Our target is a bacterial protein annotated as a secretion system C-terminal sorting domain-containing protein, and our binder is a nanobody.

Here is the target, possibly one domain of the full protein: MEKIYDALLAGDPSDAVVASEYILGSAYPNPFNPETSLTLALPQTARADVIVYNAMGRQVAVLNQGILPAGQHNLVFNGSNLSSGVYFVTAQIAGQTSQVQKIVLMK

And here is the starting nanobody: QVQLVETGGGSVQAGDSLTLSCAASERLSHFIILGWYRQVPGKEREPVAALFVALDDPNYADSVEGRFTISRDNAKNTMYLRMSSLKPEDTAVYYCAARRLGYPDRDFYYWGQGTQVTVSS

Computed backbone of the complex, before any changes:
């Protein structure tokens, strides 16, 4: 999984399992101020819960909660009302193991 | 129903170390965040440490940074808080906590019953 995920980030289409896997792309920009975007790729209609927490585990945003159709979805996180620091984007997609990425808000 | 049970509290002297344990009734990989909180009577419960399970990435409150370490043993479904260089202001009831993704569960965080830590000067 990690090698496939790294290959997708590197843009190697020969290793692309994207059509058969649910992927939350890396937030860009990162670090960000005050806004960053993530692409969620769904090969099939599925439930996707994408939630942002601060470093101490307090929920600060819900980027999606519920069913999304197949396709690519752009999720935007705006930290205008938050302090500079480390945040974590978590994703539970189609009941699979949670995906988590660290992002840095630099106001 | 997830159950979390803290053990390892007690009375110690300033400068001592103490390790708290928190046994979970299910695999730790079922959670996205594991954490420790503490509460002094008359005050709100405050976060002490959090571990984002998928990244194995611990984070600490400023007041304990460098002195406390959160860790886990997946085979035993147990998380730990190793507390070193303890100070009287660390005296509190310590609670373990775990978060799972899943709405509409209004009790999203699961909590232990707490264990007392008392640090004498």
């Amino acid at each position: 999984m990690e090698k496939i995920y790294d290959a997708l980030l590197a843009g190697d289409p020969s290793d692309a399992v994207v059509a058969s896997e649910y992927i939350l792309g890396s937030a860009y920009p990162n670090p960000f101020n005050p806004e960053t975007s993530l692409t969620l790729a769904l090969p099939q209609t599925a439930r996707a819960d994408v939630i942002v927490y601060n470093a101490m585990g307090r929920q600060v945003a819900v980027l999606n909660q519920g069913i999304l159709p197949a396709g690519q979805h752009n999720l935007v996180f705006n930290g205008s009302n938050l302090s500079s620091g480390v945040y974590f984007v978590t994703a539970q997609i189609a009941g699979q193991t949670s995906q988590v990425q660290k992002i840095v808000l630099m106001k | 129903q997830v159950q979390l049970v803290e053990t390892g509290g007690g009375s110690v002297q300033a400068g001592d170390s103490l390790t708290l344990s928190c046994a979970a009734s299910e695999r730790l990989s079922h959670f996205i965040i594991l954490g420790w909180y503490r509460q002094v009577p008359g005050k709100e419960r405050e976060p002490v440490a959090a571990l984002f399970v998928a990244l194995d990435d611990p984070n600490y409150a400023d007041s304990v940074e460098g002195r406390f370490t959160i860790s886990r043993d997946n085979a035993k479904n147990t998380m730990y808080l190793r507390m070193s260089s303890l100070k009287p202001e660390d005296t509190a009831v310590y609670y373990c906590a775990a978060r799972r993704l899943g709405y509409p569960d209004r009790d999203f965080y699961y909590w232990g019953q707490g264990t007392q830590v008392t640090v004498s000067s």

The site is a surface of strands carrying the target's Tyr53, Phe88, Val100 and Lys102, beside a loop formed by Ala55, Met56 and Gly57. The nanobody's CDR2 covers the Phe88 region, its framework meets Met56, and CDR1 and CDR3 both reach Tyr53. Numbering runs sequentially along each chain, without an antibody scheme. Every structure and outcome here is a computer model's view of the interface, not a laboratory result.

## Mutant 1: L101Y

As a result of L101Y in CDR3, predicted affinity increases. The leucine lies against the target's Ile51 and Gln92, while the tyrosine keeps Gln92 and trades Ile51 for Ser98. A ring with a polar tip may suit those polar neighbours. Binder Arg99 also gains a hydrogen bond to target Tyr53. This becomes the running best.

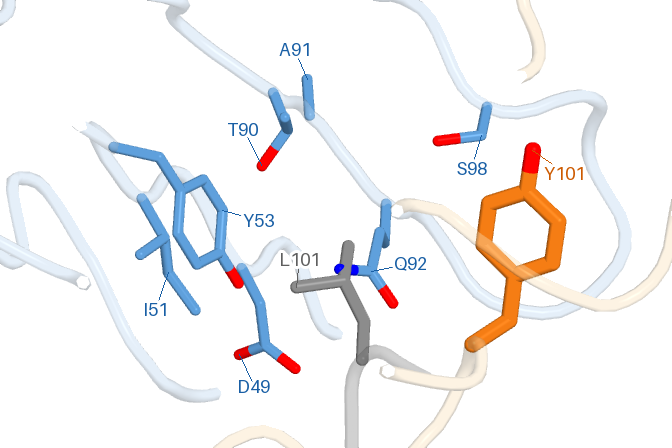
L101Y near target Ile51, Gln92 and Ser98, with the old side chain gray, the new one orange and the target blue. The close-ups each come from a single predicted structure, whose polar contacts are dashed; the discussion ignores those that don't recur across predictions.

## Mutant 2: I33Q/Y101F

Once I33Q/Y101F is introduced, the modelled interaction weakens sharply. In CDR1, Ile33 rests on target Tyr53 and Gly57, but glutamine only grazes the loop. Binder Phe101 spreads over target Ile51, Thr90 and their neighbours, yet the pose shifts and binder Arg99 loses its bond to Tyr53. Either change could be responsible, and we keep neither.

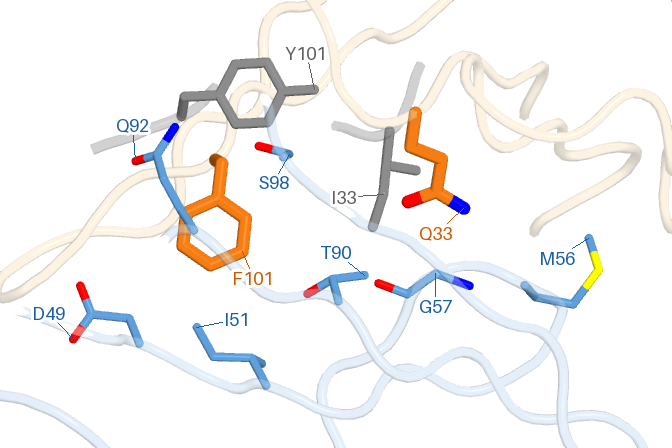
I33Q/Y101F with target Ile51, Met56, Gly57 and Gln92.

## Mutant 3: F52W/Y101P

Next is F52W/Y101P, and relative to the running best, predicted binding improves. In CDR2, Trp52 keeps the phenylalanine's contacts with target Tyr53 and Phe88, reaches Thr90 and Val100, and hydrogen bonds to the Ala55 backbone. Tryptophan offers a broader ring and an NH donor, which plausibly helps. Binder Pro101 retains only target Ser98, while nearby Tyr103 and Pro104 of CDR3 gain contacts. We cannot divide the credit, and both changes go forward.

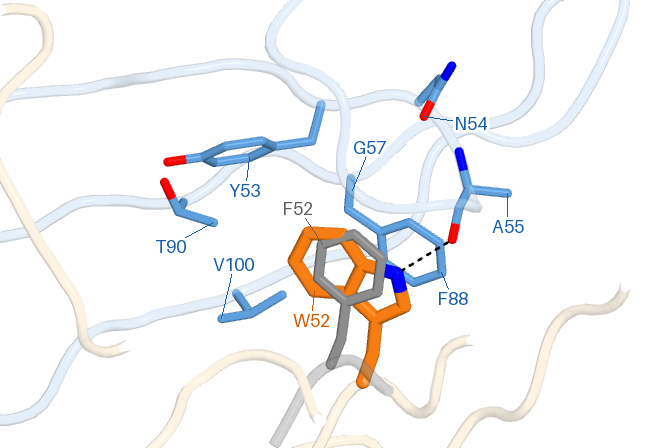
F52W among target Tyr53, Ala55, Phe88, Thr90 and Val100.

## Mutant 4: L55F

With L55F in CDR2, computed affinity decreases. Like leucine, phenylalanine touches target Phe88, Val100 and Gln101. It also reaches Lys102, which loses its packing against binder Asp57. Perhaps the ring intrudes on that charged pair. Leucine stays.

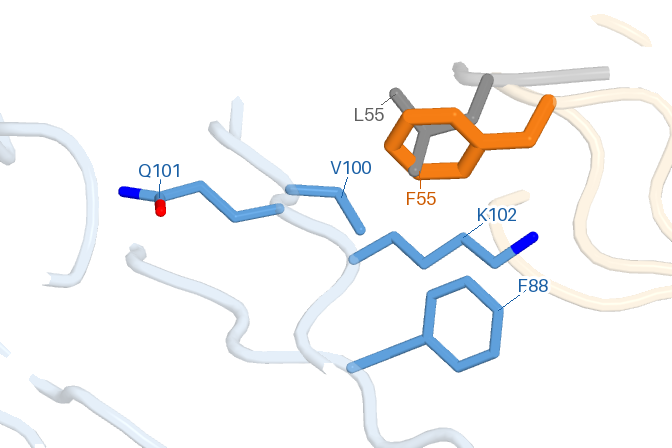
L55F beside target Phe88, Val100, Gln101 and Lys102.

## Mutant 5: I33M

Once I33M is introduced, the predicted interaction is essentially unaltered. By now binder Ile33 only brushes target Gly57, and the similarly nonpolar methionine remains marginal. Binder Tyr37 gains a hydrogen bond to the target's Met56 backbone, while binder Trp52 trades target Val100 for Gly57. We keep isoleucine.

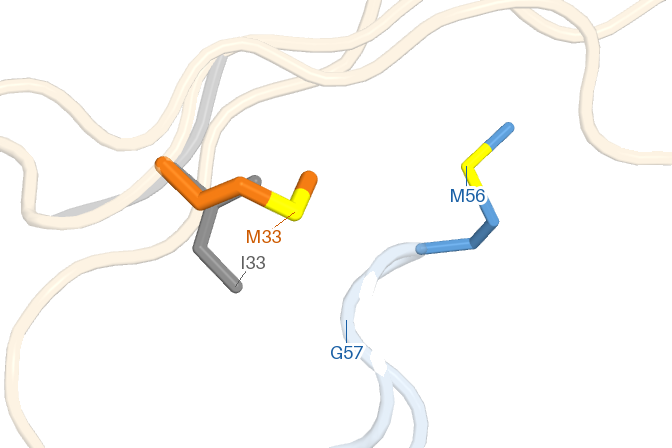
I33M near target Met56 and Gly57, with the old binder laid onto the new pose.

## Mutant 6: N59M/R99T

For N59M/R99T, modelled binding deteriorates greatly. In CDR2, methionine covers target Ala55 and Phe88 just as asparagine does, though binder Asp57 loses packing nearby. In CDR3, the short threonine gives up arginine's contact with target Tyr53 and its hydrogen bond to the Gly57 backbone. Either set of losses may matter, and both changes are dropped.

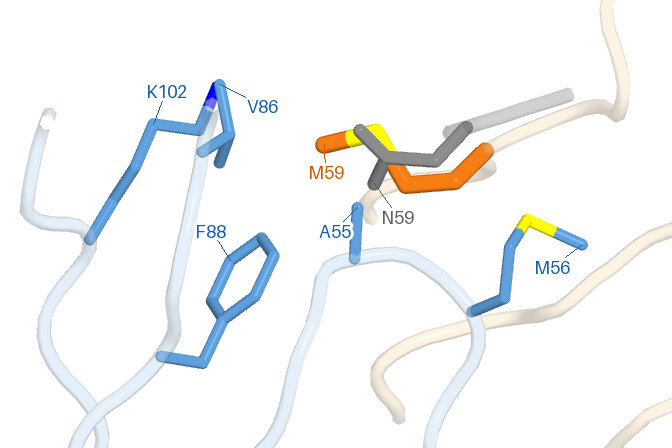
N59M with target Ala55, Phe88 and Lys102.

## Mutant 7: G102L/Y103F

After G102L/Y103F, predicted affinity holds. In CDR3, the Leu102 backbone hydrogen bonds to target Gln92, which glycine hardly reaches, and Phe103 extends from target Arg47 and Asp49 toward Ala94. But binder Pro104 lets go of target Asp49, Ile51 and Val62. The loop seems to exchange one grip for another, and the running best stands.

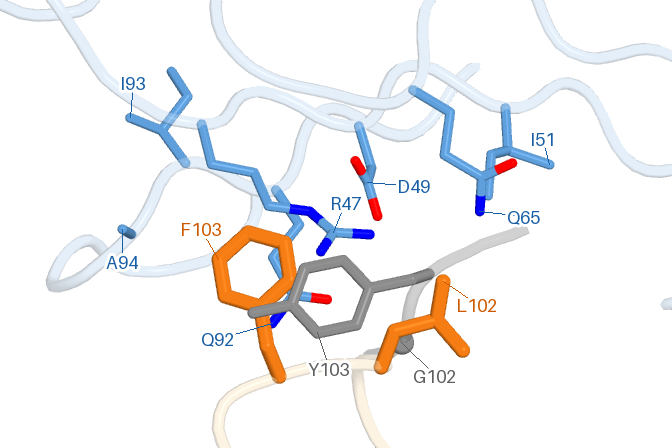
G102L/Y103F near target Arg47, Asp49 and Gln92, with the old binder laid onto the new pose.

## Mutant 8: I33P/A50S

Once I33P/A50S is in place, the computed interaction weakens severely. Binder Pro33 settles against target Gly57. Binder Ser50 keeps alanine's contact with target Met56 and adds a hydrogen bond to the Ala55 backbone, while CDR3's Pro104 loses packing. The local contacts don't explain the drop, though proline might strain CDR1, or a hydroxyl might be costly to bury. Neither is kept.

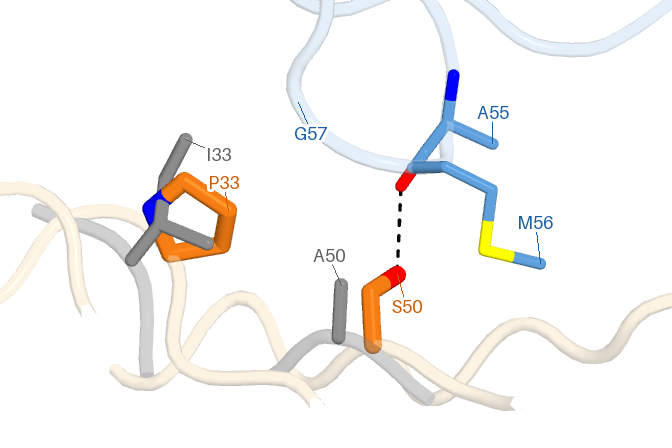
I33P/A50S against target Ala55, Met56 and Gly57.

## Mutant 9: A50G/D57I

With A50G/D57I, predicted binding falls far below the running best. The nanobody cannot be placed reliably, so we can reason only from what is removed. Glycine lacks the methyl group that meets target Met56, and isoleucine cannot form aspartate's salt bridge to target Lys102. Either could contribute, and we discard both.

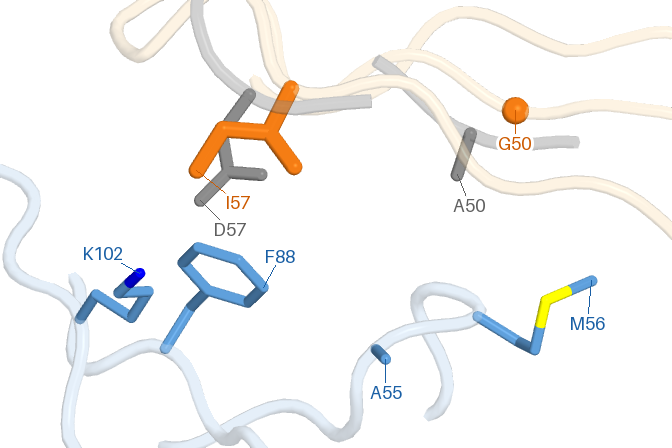
A50G/D57I with target Met56, Phe88 and Lys102.

## Mutant 10: D105Y

Following D105Y in CDR3, expected affinity holds. Aspartate and tyrosine both merely skim target Gln65, so this position probably sits too near the edge for the swap to matter much. Aspartate stays.

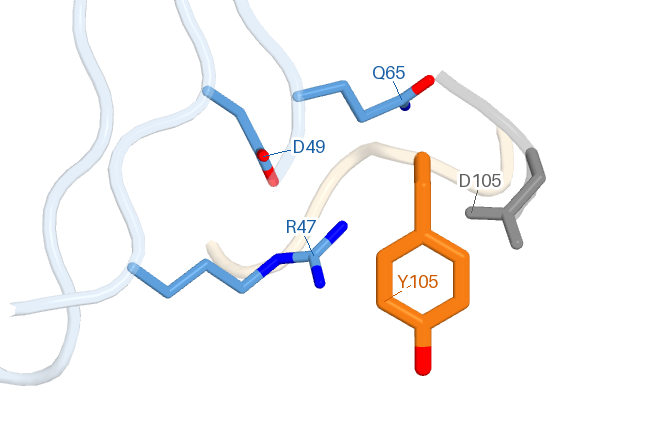
D105Y near target Arg47, Asp49 and Gln65.

## Mutant 11: L55F/D57G

Once L55F/D57G enters CDR2, the modelled interaction weakens. Phenylalanine again extends to target Lys102, while glycine gives up both the salt bridge and the contact with target Phe88. Since L55F is unfavourable alone, we cannot tell what losing the bridge costs. Neither goes forward.

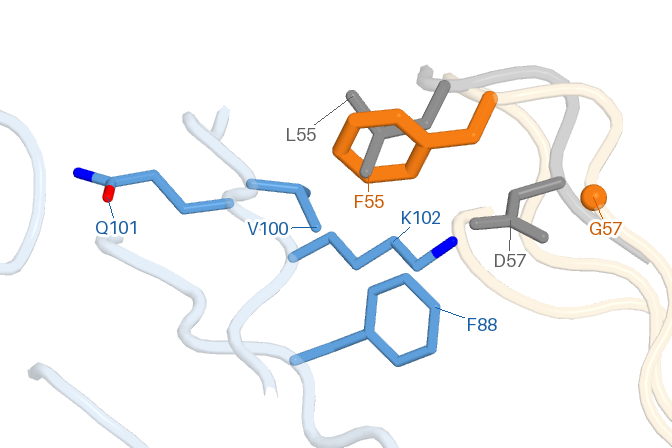
L55F/D57G beside target Phe88, Val100 and Lys102.

## Mutant 12: L55P/R99P

For L55P/R99P, predicted binding stays about level. Binder Pro55 keeps only target Val100, and binder Pro99 loses arginine's hold on target Tyr53 and Gly57. The pose shifts, bringing CDR1's Ile32 onto target Thr90 and Val100. That may compensate, but the contacts don't fully explain the tolerance. The running best remains.

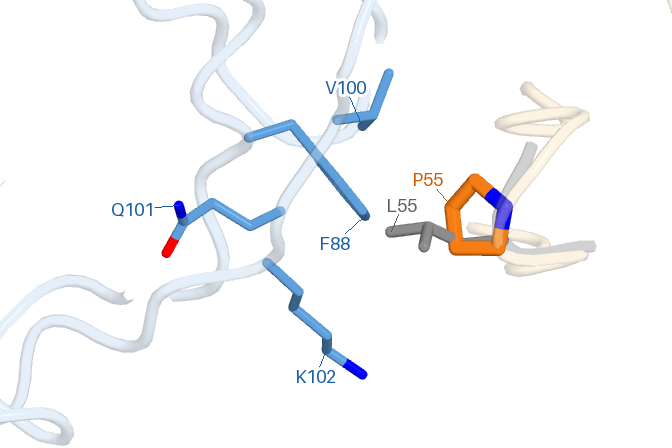
L55P with target Phe88, Val100 and Gln101.

## Mutant 13: W52I

As a result of W52I, predicted affinity decreases steeply. Tryptophan spans target Tyr53, Phe88, Thr90 and Val100, whereas isoleucine reaches only Phe88 and has no side-chain donor for the Ala55 backbone. This single change suggests that being hydrophobic is not enough here: the ring's breadth, its hydrogen bond or both matter. Tryptophan stays.

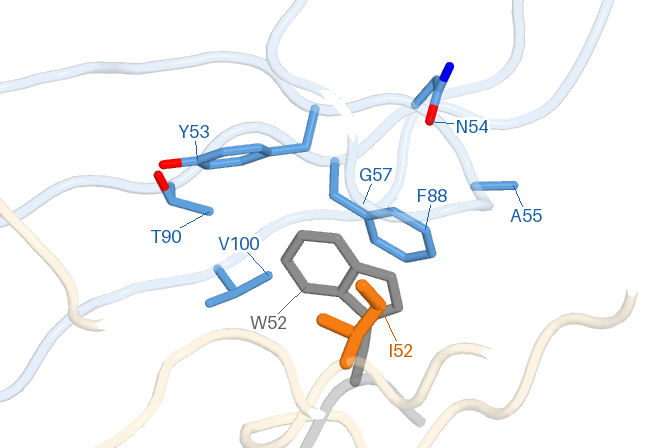
W52I among target Tyr53, Ala55, Phe88 and Val100.

## Mutant 14: A50S/G102R

Once A50S/G102R is introduced, the computed interaction weakens. Serine again bonds to the target's Ala55 backbone. Arginine reaches beyond glycine to lie on target Ile51 and hydrogen bond to Gln59. Meanwhile, binder Tyr103 leaves target Arg47 and Asp49, so the new bonds may not repay the disturbance to CDR3. We keep neither change.

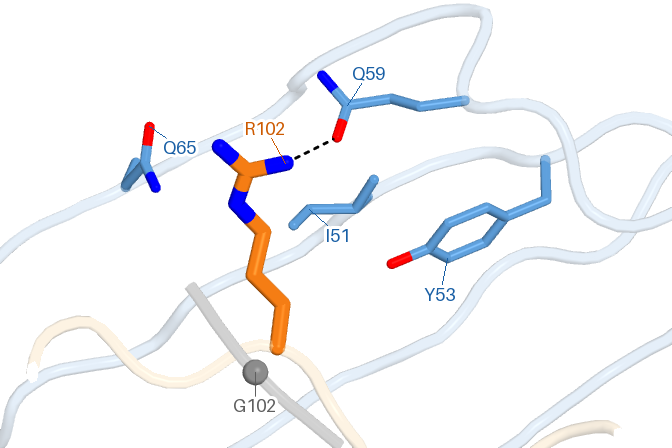
G102R near target Ile51, Tyr53 and Gln59.

## Mutant 15: L55Y/N59E

With L55Y/N59E in CDR2, predicted binding deteriorates. Tyrosine keeps leucine's contacts and adds hydrogen bonds to the target backbone at Val100 and Lys102. However, binder Glu59 and Asp57 both lose touch with target Phe88. A ring at binder position 55 may again be too bulky, although the added charge could also be responsible. Both are set aside.

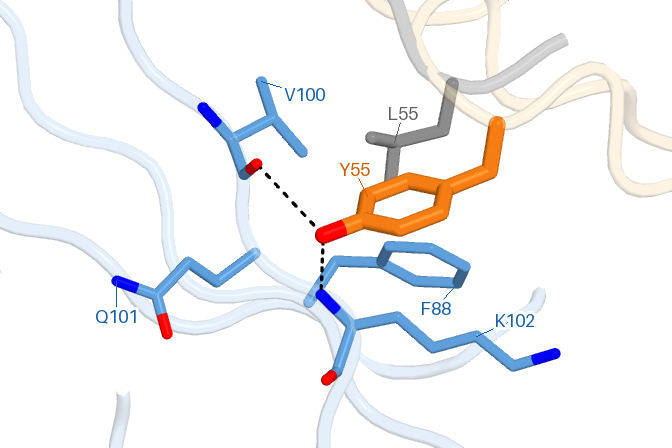
L55Y beside target Phe88, Val100 and Lys102.

## Mutant 16: I32N/G102Q

After I32N/G102Q, modelled affinity decreases. In CDR1, asparagine loses isoleucine's faint contact with target Thr90 and Ser98. In CDR3, glutamine meets target Ile51 and bonds to Tyr53, but binder Pro101, Tyr103 and Pro104 each shed a contact. Filling glycine's place again seems to cost its neighbours, though the two effects are entangled. Neither is retained.

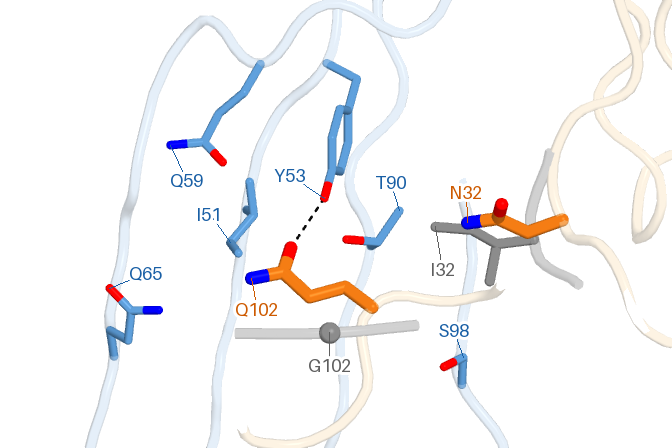
I32N/G102Q with target Ile51, Tyr53, Thr90 and Ser98.

## Mutant 17: P58A/R99L

Once P58A/R99L is introduced, the predicted interaction strengthens. Binder Leu99 stays on target Tyr53, and as arginine's hydrogen bond to the target's Gly57 backbone disappears, binder Tyr109 supplies one. Leucine may cover the ring without the cost of burying a charge. CDR2 position 58 has no lasting target contact before or after, so any contribution is presumably indirect, perhaps through loop flexibility. This pair joins the running best.

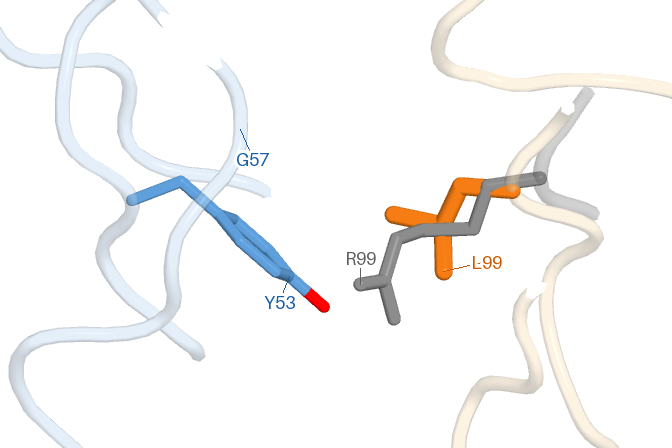
R99L against target Tyr53 and Gly57.

## Mutant 18: I32L/P104A

For I32L/P104A, computed binding is about unchanged. In CDR1, leucine meets target Tyr53 and Thr90 in place of Ser98. In CDR3, the backbone hydrogen bond from position 104 moves from target Arg47 to Asp49, and alanine touches Ile51, Val62 and Gln65. The added contacts bring no clear benefit, so the running best stands.

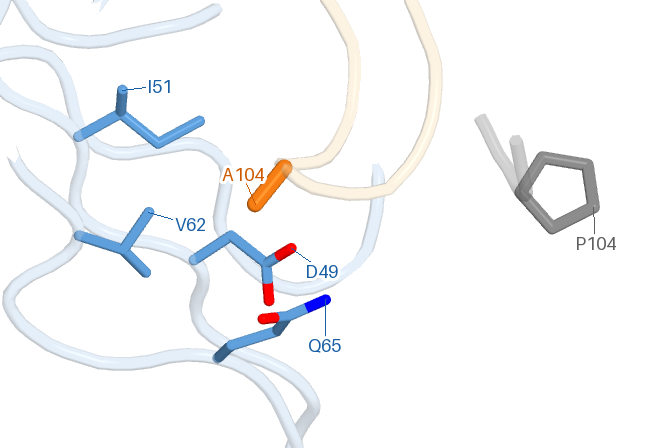
P104A near target Asp49, Ile51, Val62 and Gln65, with the old binder laid onto the new pose.

## What this target wants

The overall best is mutant 17, which carries F52W/P58A/R99L/L101P relative to the start and is predicted to bind far better.

Here is its sequence: QVQLVETGGGSVQAGDSLTLSCAASERLSHFIILGWYRQVPGKEREPVAALWVALDDANYADSVEGRFTISRDNAKNTMYLRMSSLKPEDTAVYYCAALRPGYPDRDFYYWGQGTQVTVSS

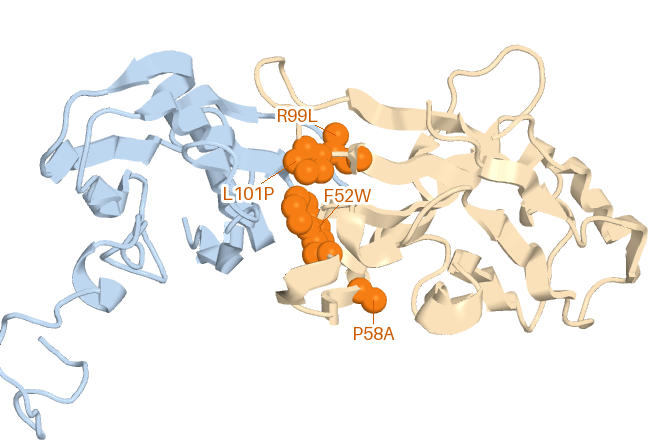
The final complex, with the target pale blue, the binder pale orange and side chains that differ from the start as orange spheres.

So what do the predictions favour? The clearest answer is tryptophan at binder position 52, spanning target Tyr53, Phe88 and Val100 while bonding to the Ala55 backbone. Around it, the best design keeps small Ala50 against target Met56, aliphatic Leu55 on target Phe88 and Val100, acidic Asp57 paired with target Lys102, and neutral Asn59 by target Ala55. Of those four, only Leu55 is tested alone.

In CDR3, the favoured design puts nonpolar Leu99 on target Tyr53, with hydrogen bonds from binder Asp107 to that tyrosine and from binder Tyr109 to target Gly57. The binder's Leu99, Ala58 and Pro101 each arrive with another change, so their individual worth remains uncertain.

The predictions argue against replacing binder Trp52 with a smaller aliphatic residue or putting an aromatic ring at binder position 55. More tentatively, they discourage replacing binder Ala50 or putting long polar side chains at binder position 102. Extra contacts often come at a neighbour's expense, so the predictions favour side chains that fit this surface while leaving the surrounding packing intact.